# Residue replacements in a nanobody against a CopC domain-containing protein

The target was a CopC domain-containing protein from Betaproteobacteria.

Target sequence: MQVTLKYSMRAFAAAMLFAAAQLAQAHAHMTRAEPAVGAAVAAPKQVTLEFDDALEPAFSSVEVTDAAGKTVTSGKSRIDGHDKKRMSVDLETLTPGTYRVKWVAVAADGHRTERSYTFDVKH

Starting nanobody (numbered sequentially, not by an antibody scheme): QVQLVESGGGLVQAGGSLRLSCAASGFTVSGRIMAWYRQAPGKEREWVAAIFENGDSTKYADSVKGRFTISRDNAKNTVYLQMNSLKPEDTAVYYCYVLYGGRYWGQGTQVTVSA

The predicted pose of the binder on its target:
């Protein structure tokens, strides 16, 4: 019992260490979006994304399109000078409808992650 | 050990051309995001150009778009920056950069563009 439990605890600890190592090698993950994923909101003036790792400004971006695929972002996206985990882009004046946020994130691991999600602008 | 060695800098007249090379060792340039940055005297280091994993995707700073071309030769494990129509404003130390589980820089190569 004690020997079996001892090896099981060591195997469990090793699995936890491997899992942690794999998470440390994972691509940057978005942890927060404003507007939130799938939210219905009043017309926002910008989109802000937060990640779990500092982003590379030259290789990371966000763009917003309307339901017809027309770009509604105003200017280039930017990484915050204070919090390099935060990326934002200004928006044109939005009318009610569904909008798609497409983002590209690159952090120190050098892997590029591309994702998209939507939010709705209420009447 | 990740190592980047730039070469090809020098003195050139405005309107001229130079090609910078970045020889990589300790990793293969294929499949990596690599870039060129530059730093002029008294200025912060600024991004110039990037080449993405597939090599078909490249990106440029507005100040160099249409004049500079980044490329990769996987067989030579080398990244290039072809600089055409050079201007005095392009005078800087040029640095090669790679993301490979960390952020790695070369030692830089001086480019000086005379009027």
């Amino acid at each position: 019992m004690q020997v079996t439990l001892k090896y099981s605890m060591r195997a469990f600890a090793a699995a936890m260490l491997f899992a942690a190592a794999q998470l440390a090698q994972a691509h940057a993950h978005m942890t927060r979006a404003e507007p939130a994923v799938g939210a219905a909101v009043a017309a926002p003036k910008q989109v802000t994304l937060e990640f779990d790792d500092a982003l590379e400004p030259a290789f990371s971006s966000v763009e917003v399109t309307d339901a017809a695929g027309k770009t509604v972002t105003s200017g280039k996206s930017r990484i915050d000078g204070h919090d390099k985990k935060r990326m934002s882009v200004d928006l044109e004046t939005l009318t009610p409808g569904t909008y798609r946020v497409k983002w590209v994130a690159v952090a120190a691991d050098g892997h590029r992650t591309e994702r998209s999600y939507t939010f709705d602008v209420k009447h | 050990q990740v190592q980047l060695v730039e070469s090809g800098g020098g003195l050139v007249q405005a309107g001229g051309s130079l090609r910078l090379s970045c020889a990589a060792s300790g990793f293969t340039v294929s499949g990596r995001i690599m870039a060129w940055y530059r730093q002029a005297p008294g200025k912060e280091r600024e991004w110039v150009a990037a080449i993405f994993e597939n090599g078909d995707s490249t990106k440029y700073a507005d100040s160099v778009k249409g004049r500079f071309t980044i490329s990769r030769d996987n067989a030579k494990n080398t990244v290039y920056l072809q600089m055409n129509s050079l201007k005095p404003e392009d005078t800087a130390v040029y640095y090669c950069y790679v993301l490979y589980g960390g952020r790695y820089w070369g030692q830089g190569t001086q480019v000086t563009v005379s009027a």

All structures and binding effects here came from computation rather than measurement.

## 1. I33→A + F52→Y + S57→Q

For the I33→A + F52→Y + S57→Q variant, predicted binding improved. In CDR2, Y52 kept the phenylalanine's contacts with target F59 and R112, reached V106 and hydrogen-bonded to the F59 backbone, which suits its added hydroxyl. In CDR1, the smaller A33 stayed against target F59 but traded V106 for G110, possibly making room for the tyrosine. Q57 rested against target R112, which serine had only grazed, and binder E53 gained a hydrogen bond to target H111, although binder G102 lost one to target A108. No replacement could be credited alone. This design became the parent sequence.

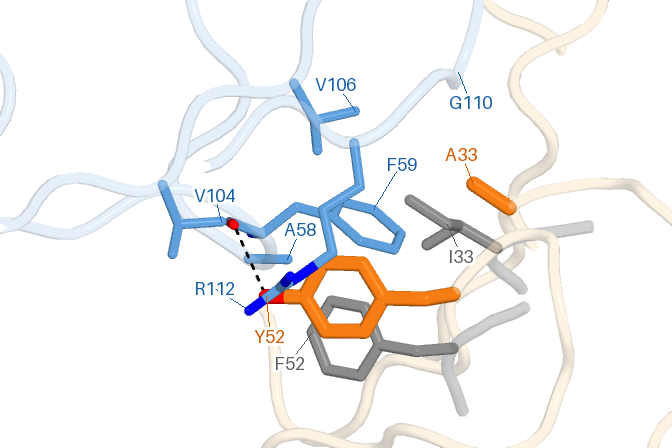
F52→Y and I33→A near target A58, F59, V104, V106, G110 and R112, with old side chains gray, new ones orange and target residues blue. Throughout, dashed lines are the polar contacts of just the one model drawn; the text follows the consensus of the predictions, so the two can differ.

## 2. A35→G + E53→S

Here A35→G + E53→S sharply lowered predicted binding. In the parent sequence, A35 touched target F59, while E53 hydrogen-bonded to target H111 and the R112 backbone. The variant could not be placed reliably, so the explanation is an inference: glycine removed a methyl group beside the target's ring, and serine was probably too short to replace the glutamate's bonds.

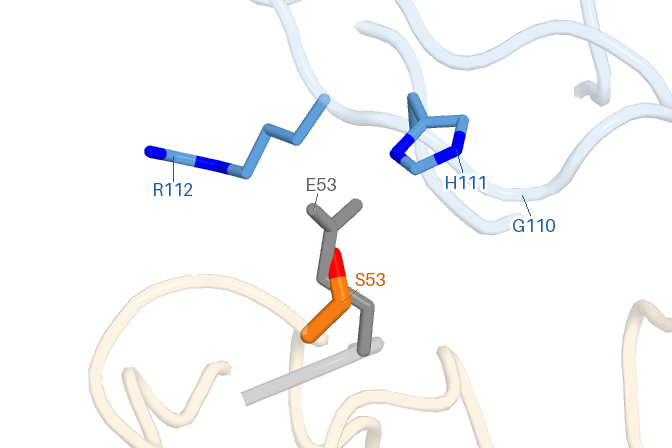
E53→S beside target G110, H111 and R112.

## 3. A33→L + Y52→F + Y100→I

Per the model, A33→L + Y52→F + Y100→I greatly impaired recognition of the target. Lacking the hydroxyl, F52 lost the hydrogen bond to the target F59 backbone, and its V106 contact went too. L33 kept alanine's partners, and I100 in CDR3 remained peripheral. Binder A35 and A50 lost packing contacts and E53 lost its bond to target H111, which a new bond from Q57 to target R112 apparently could not offset.

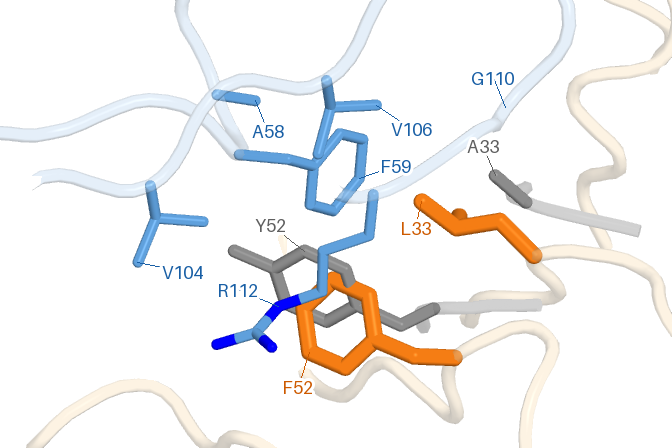
Y52→F and A33→L with target A58, F59, V104, V106, G110 and R112.

## 4. R103→M

R103→M was evaluated for its effect on binding, and the prediction was strongly unfavorable. This CDR3 arginine had formed a salt bridge with target E56, hydrogen-bonded to the A54 backbone and lain against A108. With methionine, no dependable complex emerged. Methionine is also long and flexible, so this lone replacement suggested that the charged, hydrogen-bonding tip was what mattered.

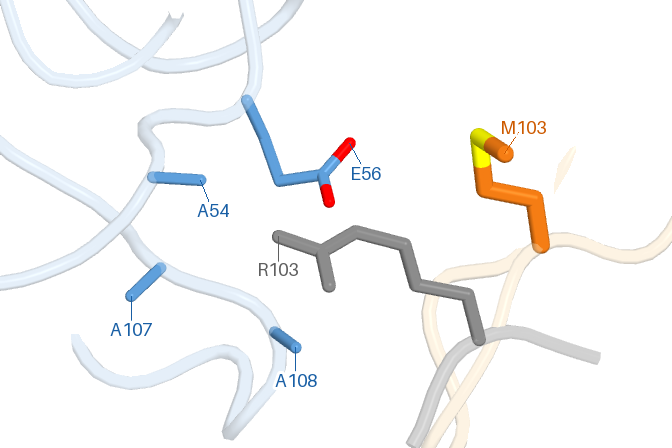
R103→M near target A54, E56, A107 and A108.

## 5. A33→L + Y52→F + R103→E

Introduced into the binder, A33→L + Y52→F + R103→E severely compromised predicted affinity, leaving the binding geometry uncertain. The design removed the tyrosine hydroxyl near target F59 and put a negative charge where arginine had paired with target E56. Repulsion was plausible, but the other two replacements had already appeared in a poor design.

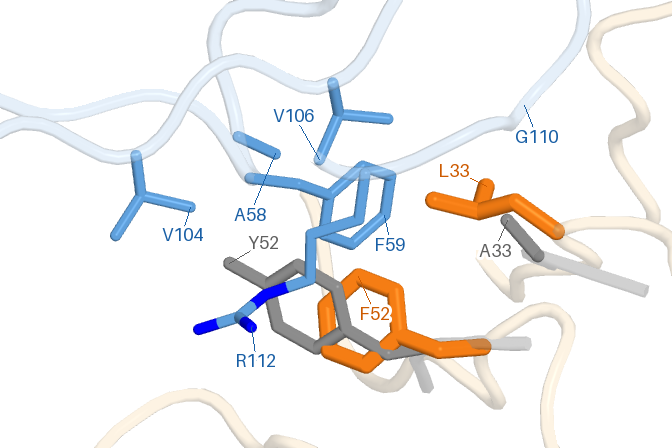
Y52→F and A33→L among target A58, F59, V104, V106, G110 and R112.

## 6. I51→V + G101→R + G102→S

For the I51→V + G101→R + G102→S variant, modelled binding deteriorated greatly, with no trustworthy placement. Binder I51 and G102 had made only marginal contact, but G101 had shared a backbone hydrogen bond with target A108. Glycine permits backbone angles that other residues resist, so the new side chains may have distorted this CDR3 turn.

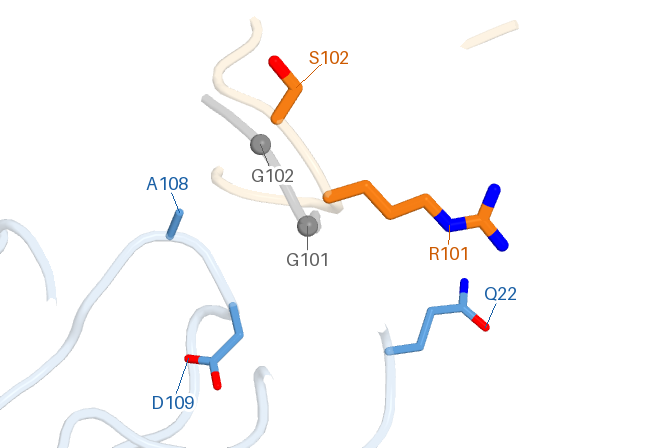
G101→R and G102→S, overlaid on the parent's pose, with target Q22, A108 and D109.

## 7. Y52→Q + E53→Q + R103→Y

Here Y52→Q + E53→Q + R103→Y lowered computed binding by a wide margin, and no clear arrangement emerged. The binder gave up the ring that lay against target F59, V106 and R112, the negative charge beside H111, and the positive partner of E56. Any of these losses could have contributed.

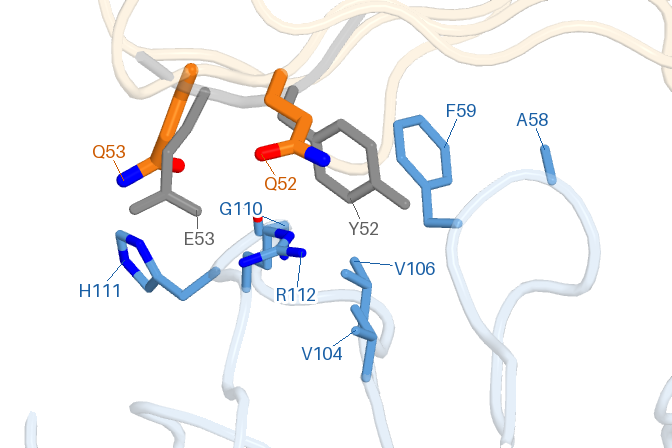
Y52→Q and E53→Q, overlaid on the parent's pose, with target A58, F59, V104, V106, G110, H111 and R112.

## 8. A33→P

Per the model, A33→P badly impaired recognition. Proline still met target F59 but no longer G110. The effects spread to CDR2, where Y52 lost target V106 and E53 lost H111, although Y97 in CDR3 gained contact with target F59. Proline restricts the backbone and lacks an amide hydrogen, so it may have shifted the neighboring loop.

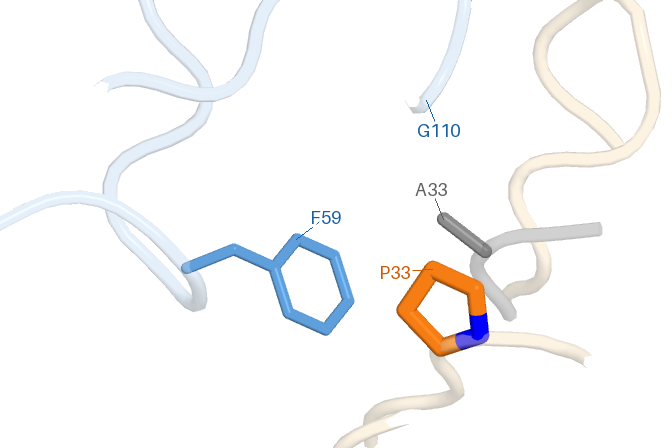
A33→P beside target F59 and G110.

## 9. Y52→V + Y100→M

For Y52→V + Y100→M, the computed call on binding was strongly unfavorable, and the complex was poorly defined. Binder Y100 had only brushed target A108, whereas Y52 had engaged F59, V106 and R112. Valine has neither tyrosine's reach nor its hydroxyl, making it the likelier cause, though this design did not separate the two.

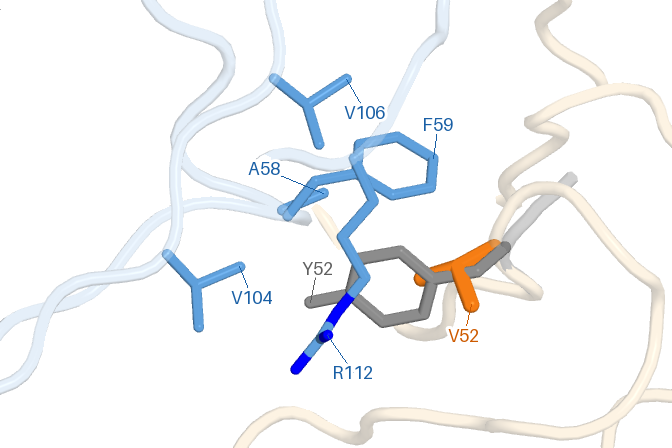
Y52→V, overlaid on the parent's pose, with target A58, F59, V104, V106 and R112.

## 10. K59→R

Introduced into CDR2, K59→R improved predicted affinity. Like lysine, arginine hydrogen-bonded to the backbone of target P57, A58 and S60 and leaned on A58, so the contacts alone did not explain the gain. Its broad guanidinium group may have met those carbonyls with better geometry. R59 joined A33, Y52 and Q57 in the parent sequence.

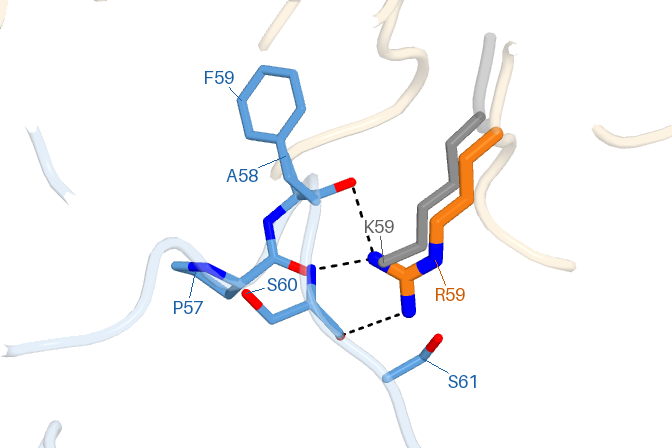
K59→R alongside target P57, A58, F59, S60 and S61.

## 11. I51→Y + R59→Y + R103→D

For the I51→Y + R59→Y + R103→D variant, predicted binding deteriorated steeply, with no credible docking. Tyrosine could hardly reproduce binder R59's bonds to the target backbone, and aspartate turned the partner of target E56 into a like charge. The bulkier residue at binder position 51, previously at the fringe of the interface, might also have disturbed CDR2.

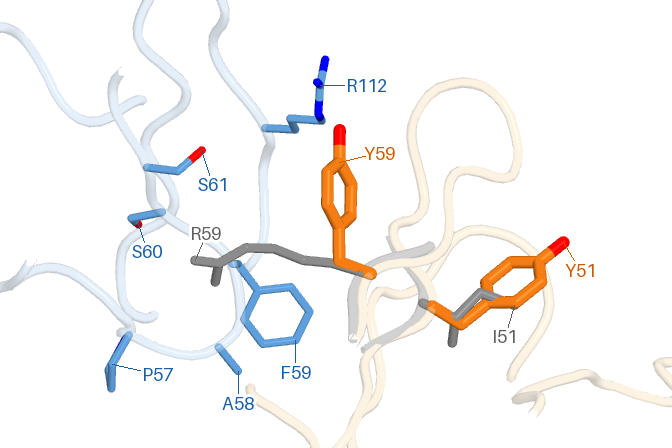
R59→Y and I51→Y, overlaid on the parent's pose, with target P57, A58, F59, S60, S61 and R112.

## 12. A33→L + R59→K

Here A33→L + R59→K greatly lowered expected binding and left the binder's orientation unresolved. Restoring lysine undid the gain of design 10, but it also made this sequence identical to design 1 except for L33. That comparison implicated leucine, whose branched side chain perhaps fitted poorly where alanine had met target F59 and G110.

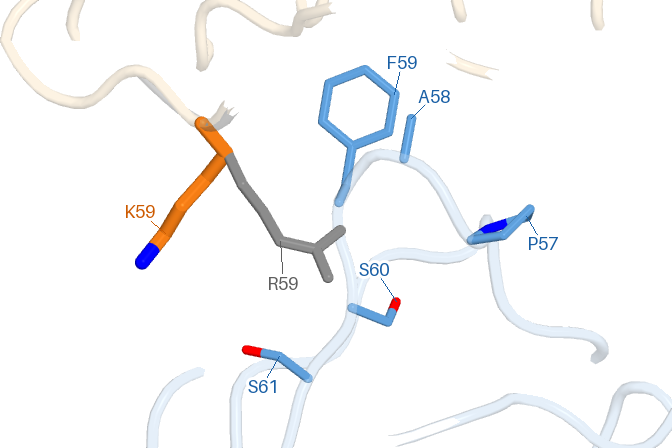
R59→K, overlaid on the parent's pose, with target P57, A58, F59, S60 and S61.

## 13. Y52→D + L99→W

Per the model, Y52→D + L99→W severely impaired recognition, yielding no reliable structure for the pair. L99 in CDR3 had nestled among target E56, F59, A108 and G110, where tryptophan may have been too large. Aspartate meanwhile replaced an aromatic ring with a short, charged group, a poor chemical match for target F59 and V106.

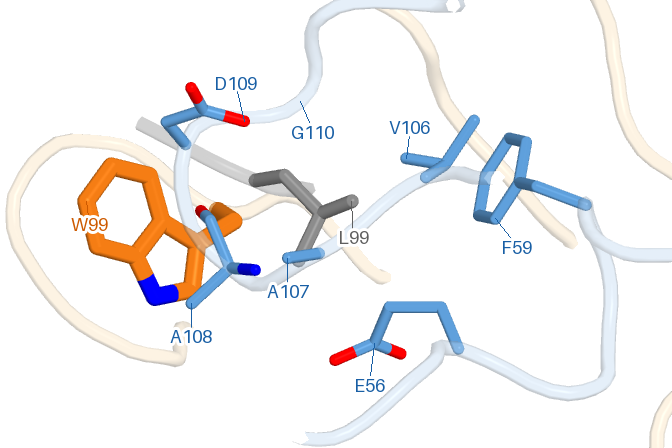
L99→W, overlaid on the parent's pose, with target E56, F59, V106, A107, A108, D109 and G110.

## 14. R103→E

R103→E was evaluated alone, and its predicted effect on binding was strongly unfavorable. The binder lost the arginine that bridged to target E56 and found no convincing position. Two neighboring carboxylates would tend to repel, but neutral methionine had also fared very poorly, so losing the salt bridge may have been enough.

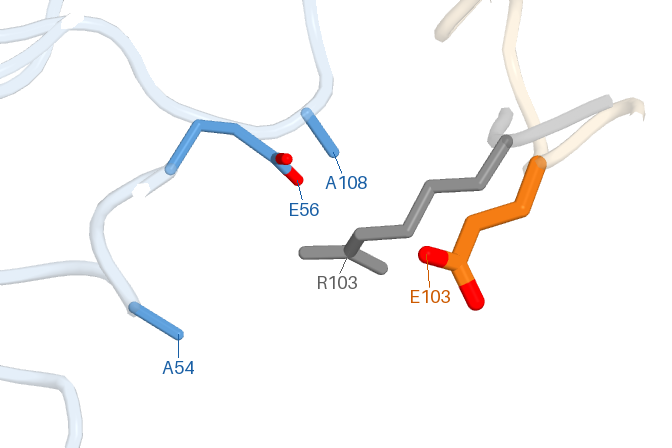
R103→E, overlaid on the parent's pose, with target A54, E56 and A108.

## 15. R32→K + Y100→M

Introduced together, R32→K + Y100→M gave improved predicted affinity. Neither residue at CDR1 position 32 made lasting target contact, and M100, like tyrosine, only skimmed target A108. Neighboring G101, however, regained its backbone hydrogen bond to A108, suggesting an indirect effect on CDR3's shape. Both replacements entered the parent sequence. The tolerance of M100 here also pointed toward V52 as the problem in design 9.

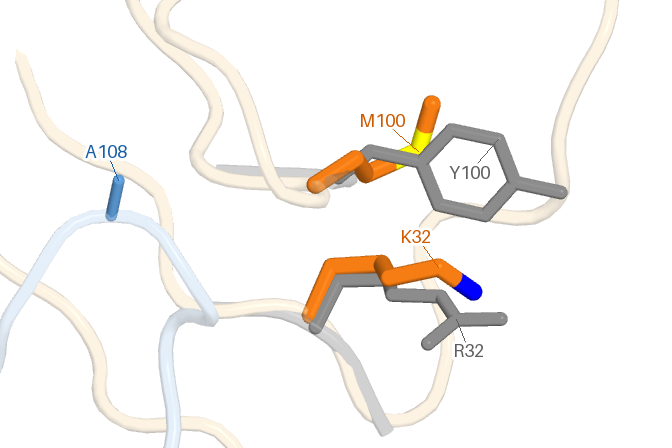
Y100→M and R32→K, with target A108.

## 16. Y97→E + L99→H

For the Y97→E + L99→H variant, computed binding deteriorated drastically, and its contacts could not be assigned with confidence. Y97 in CDR3 had hydrogen-bonded to target E56, which glutamate would more likely repel. Histidine put a polar ring where leucine had supplied a nonpolar surface for target F59 and A108.

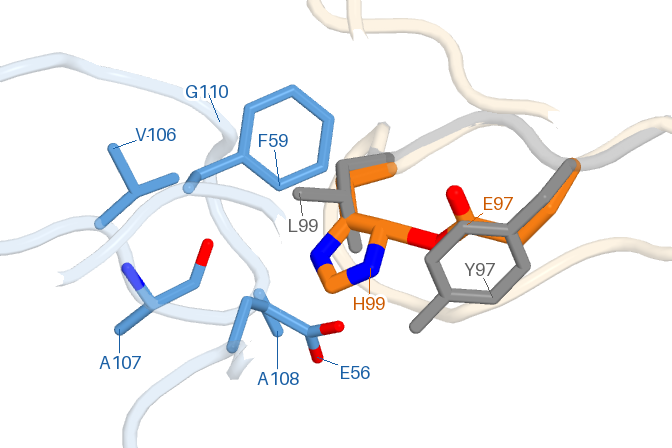
L99→H and Y97→E, overlaid on the parent's pose, with target E56, F59, V106, A107, A108 and G110.

## 17. A33→M + I51→S + G101→H

Here A33→M + I51→S + G101→H lowered predicted binding. M33 additionally reached target V106 and R112, but Y52 lost V106, perhaps displaced by it. H101 lacked glycine's backbone bond to target A108, and S51 stayed marginal. Binder E53 exchanged target H111 for a salt bridge with R112, while binder W47 and Q57 gained hydrogen bonds to the target P57 backbone and R112, respectively. The new interactions apparently did not repay the losses.

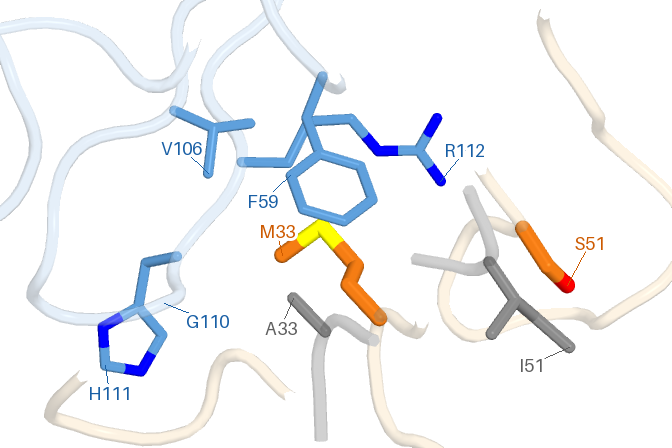
A33→M and I51→S near target F59, V106, G110, H111 and R112.

## The best design and what this target wants

Design 15 was the best overall, with far better predicted binding than the start. It carried R32→K + I33→A + F52→Y + S57→Q + K59→R + Y100→M.

Final sequence: QVQLVESGGGLVQAGGSLRLSCAASGFTVSGKAMAWYRQAPGKEREWVAAIYENGDQTRYADSVKGRFTISRDNAKNTVYLQMNSLKPEDTAVYYCYVLMGGRYWGQGTQVTVSA

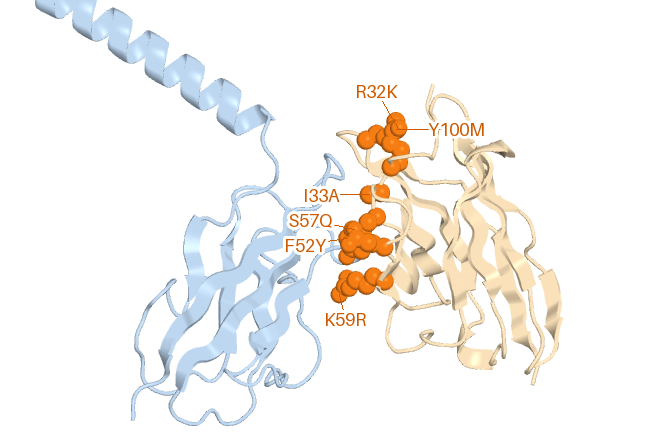
The final complex, with the target pale blue, the binder pale orange and side chains that differ from the start as orange spheres.

The predictions favor a close-fitting nonpolar cradle around target F59: alanines at binder positions 33, 35 and 50, leucine at 99, and tyrosine at 52, which combines packing with a hydrogen bond to the target backbone. Framework Y37 and W47 extend that surface to target A58.

Around this core, they favor matched polar partners. Single replacements gave the clearest support to two binder arginines, R103 for target E56 and R59 for the backbone of target P57 and A58. Designs with several replacements also suggested keeping Y97 for target E56, E53 for target H111 and the R112 backbone, and G101 for the target A108 backbone.

The predictions argue against losing the positive charge at binder position 103 and against proline or leucine at 33. Less directly, they discourage replacing Y52, putting a bulky or polar ring at 99, or adding side chains to the CDR3 glycine pair.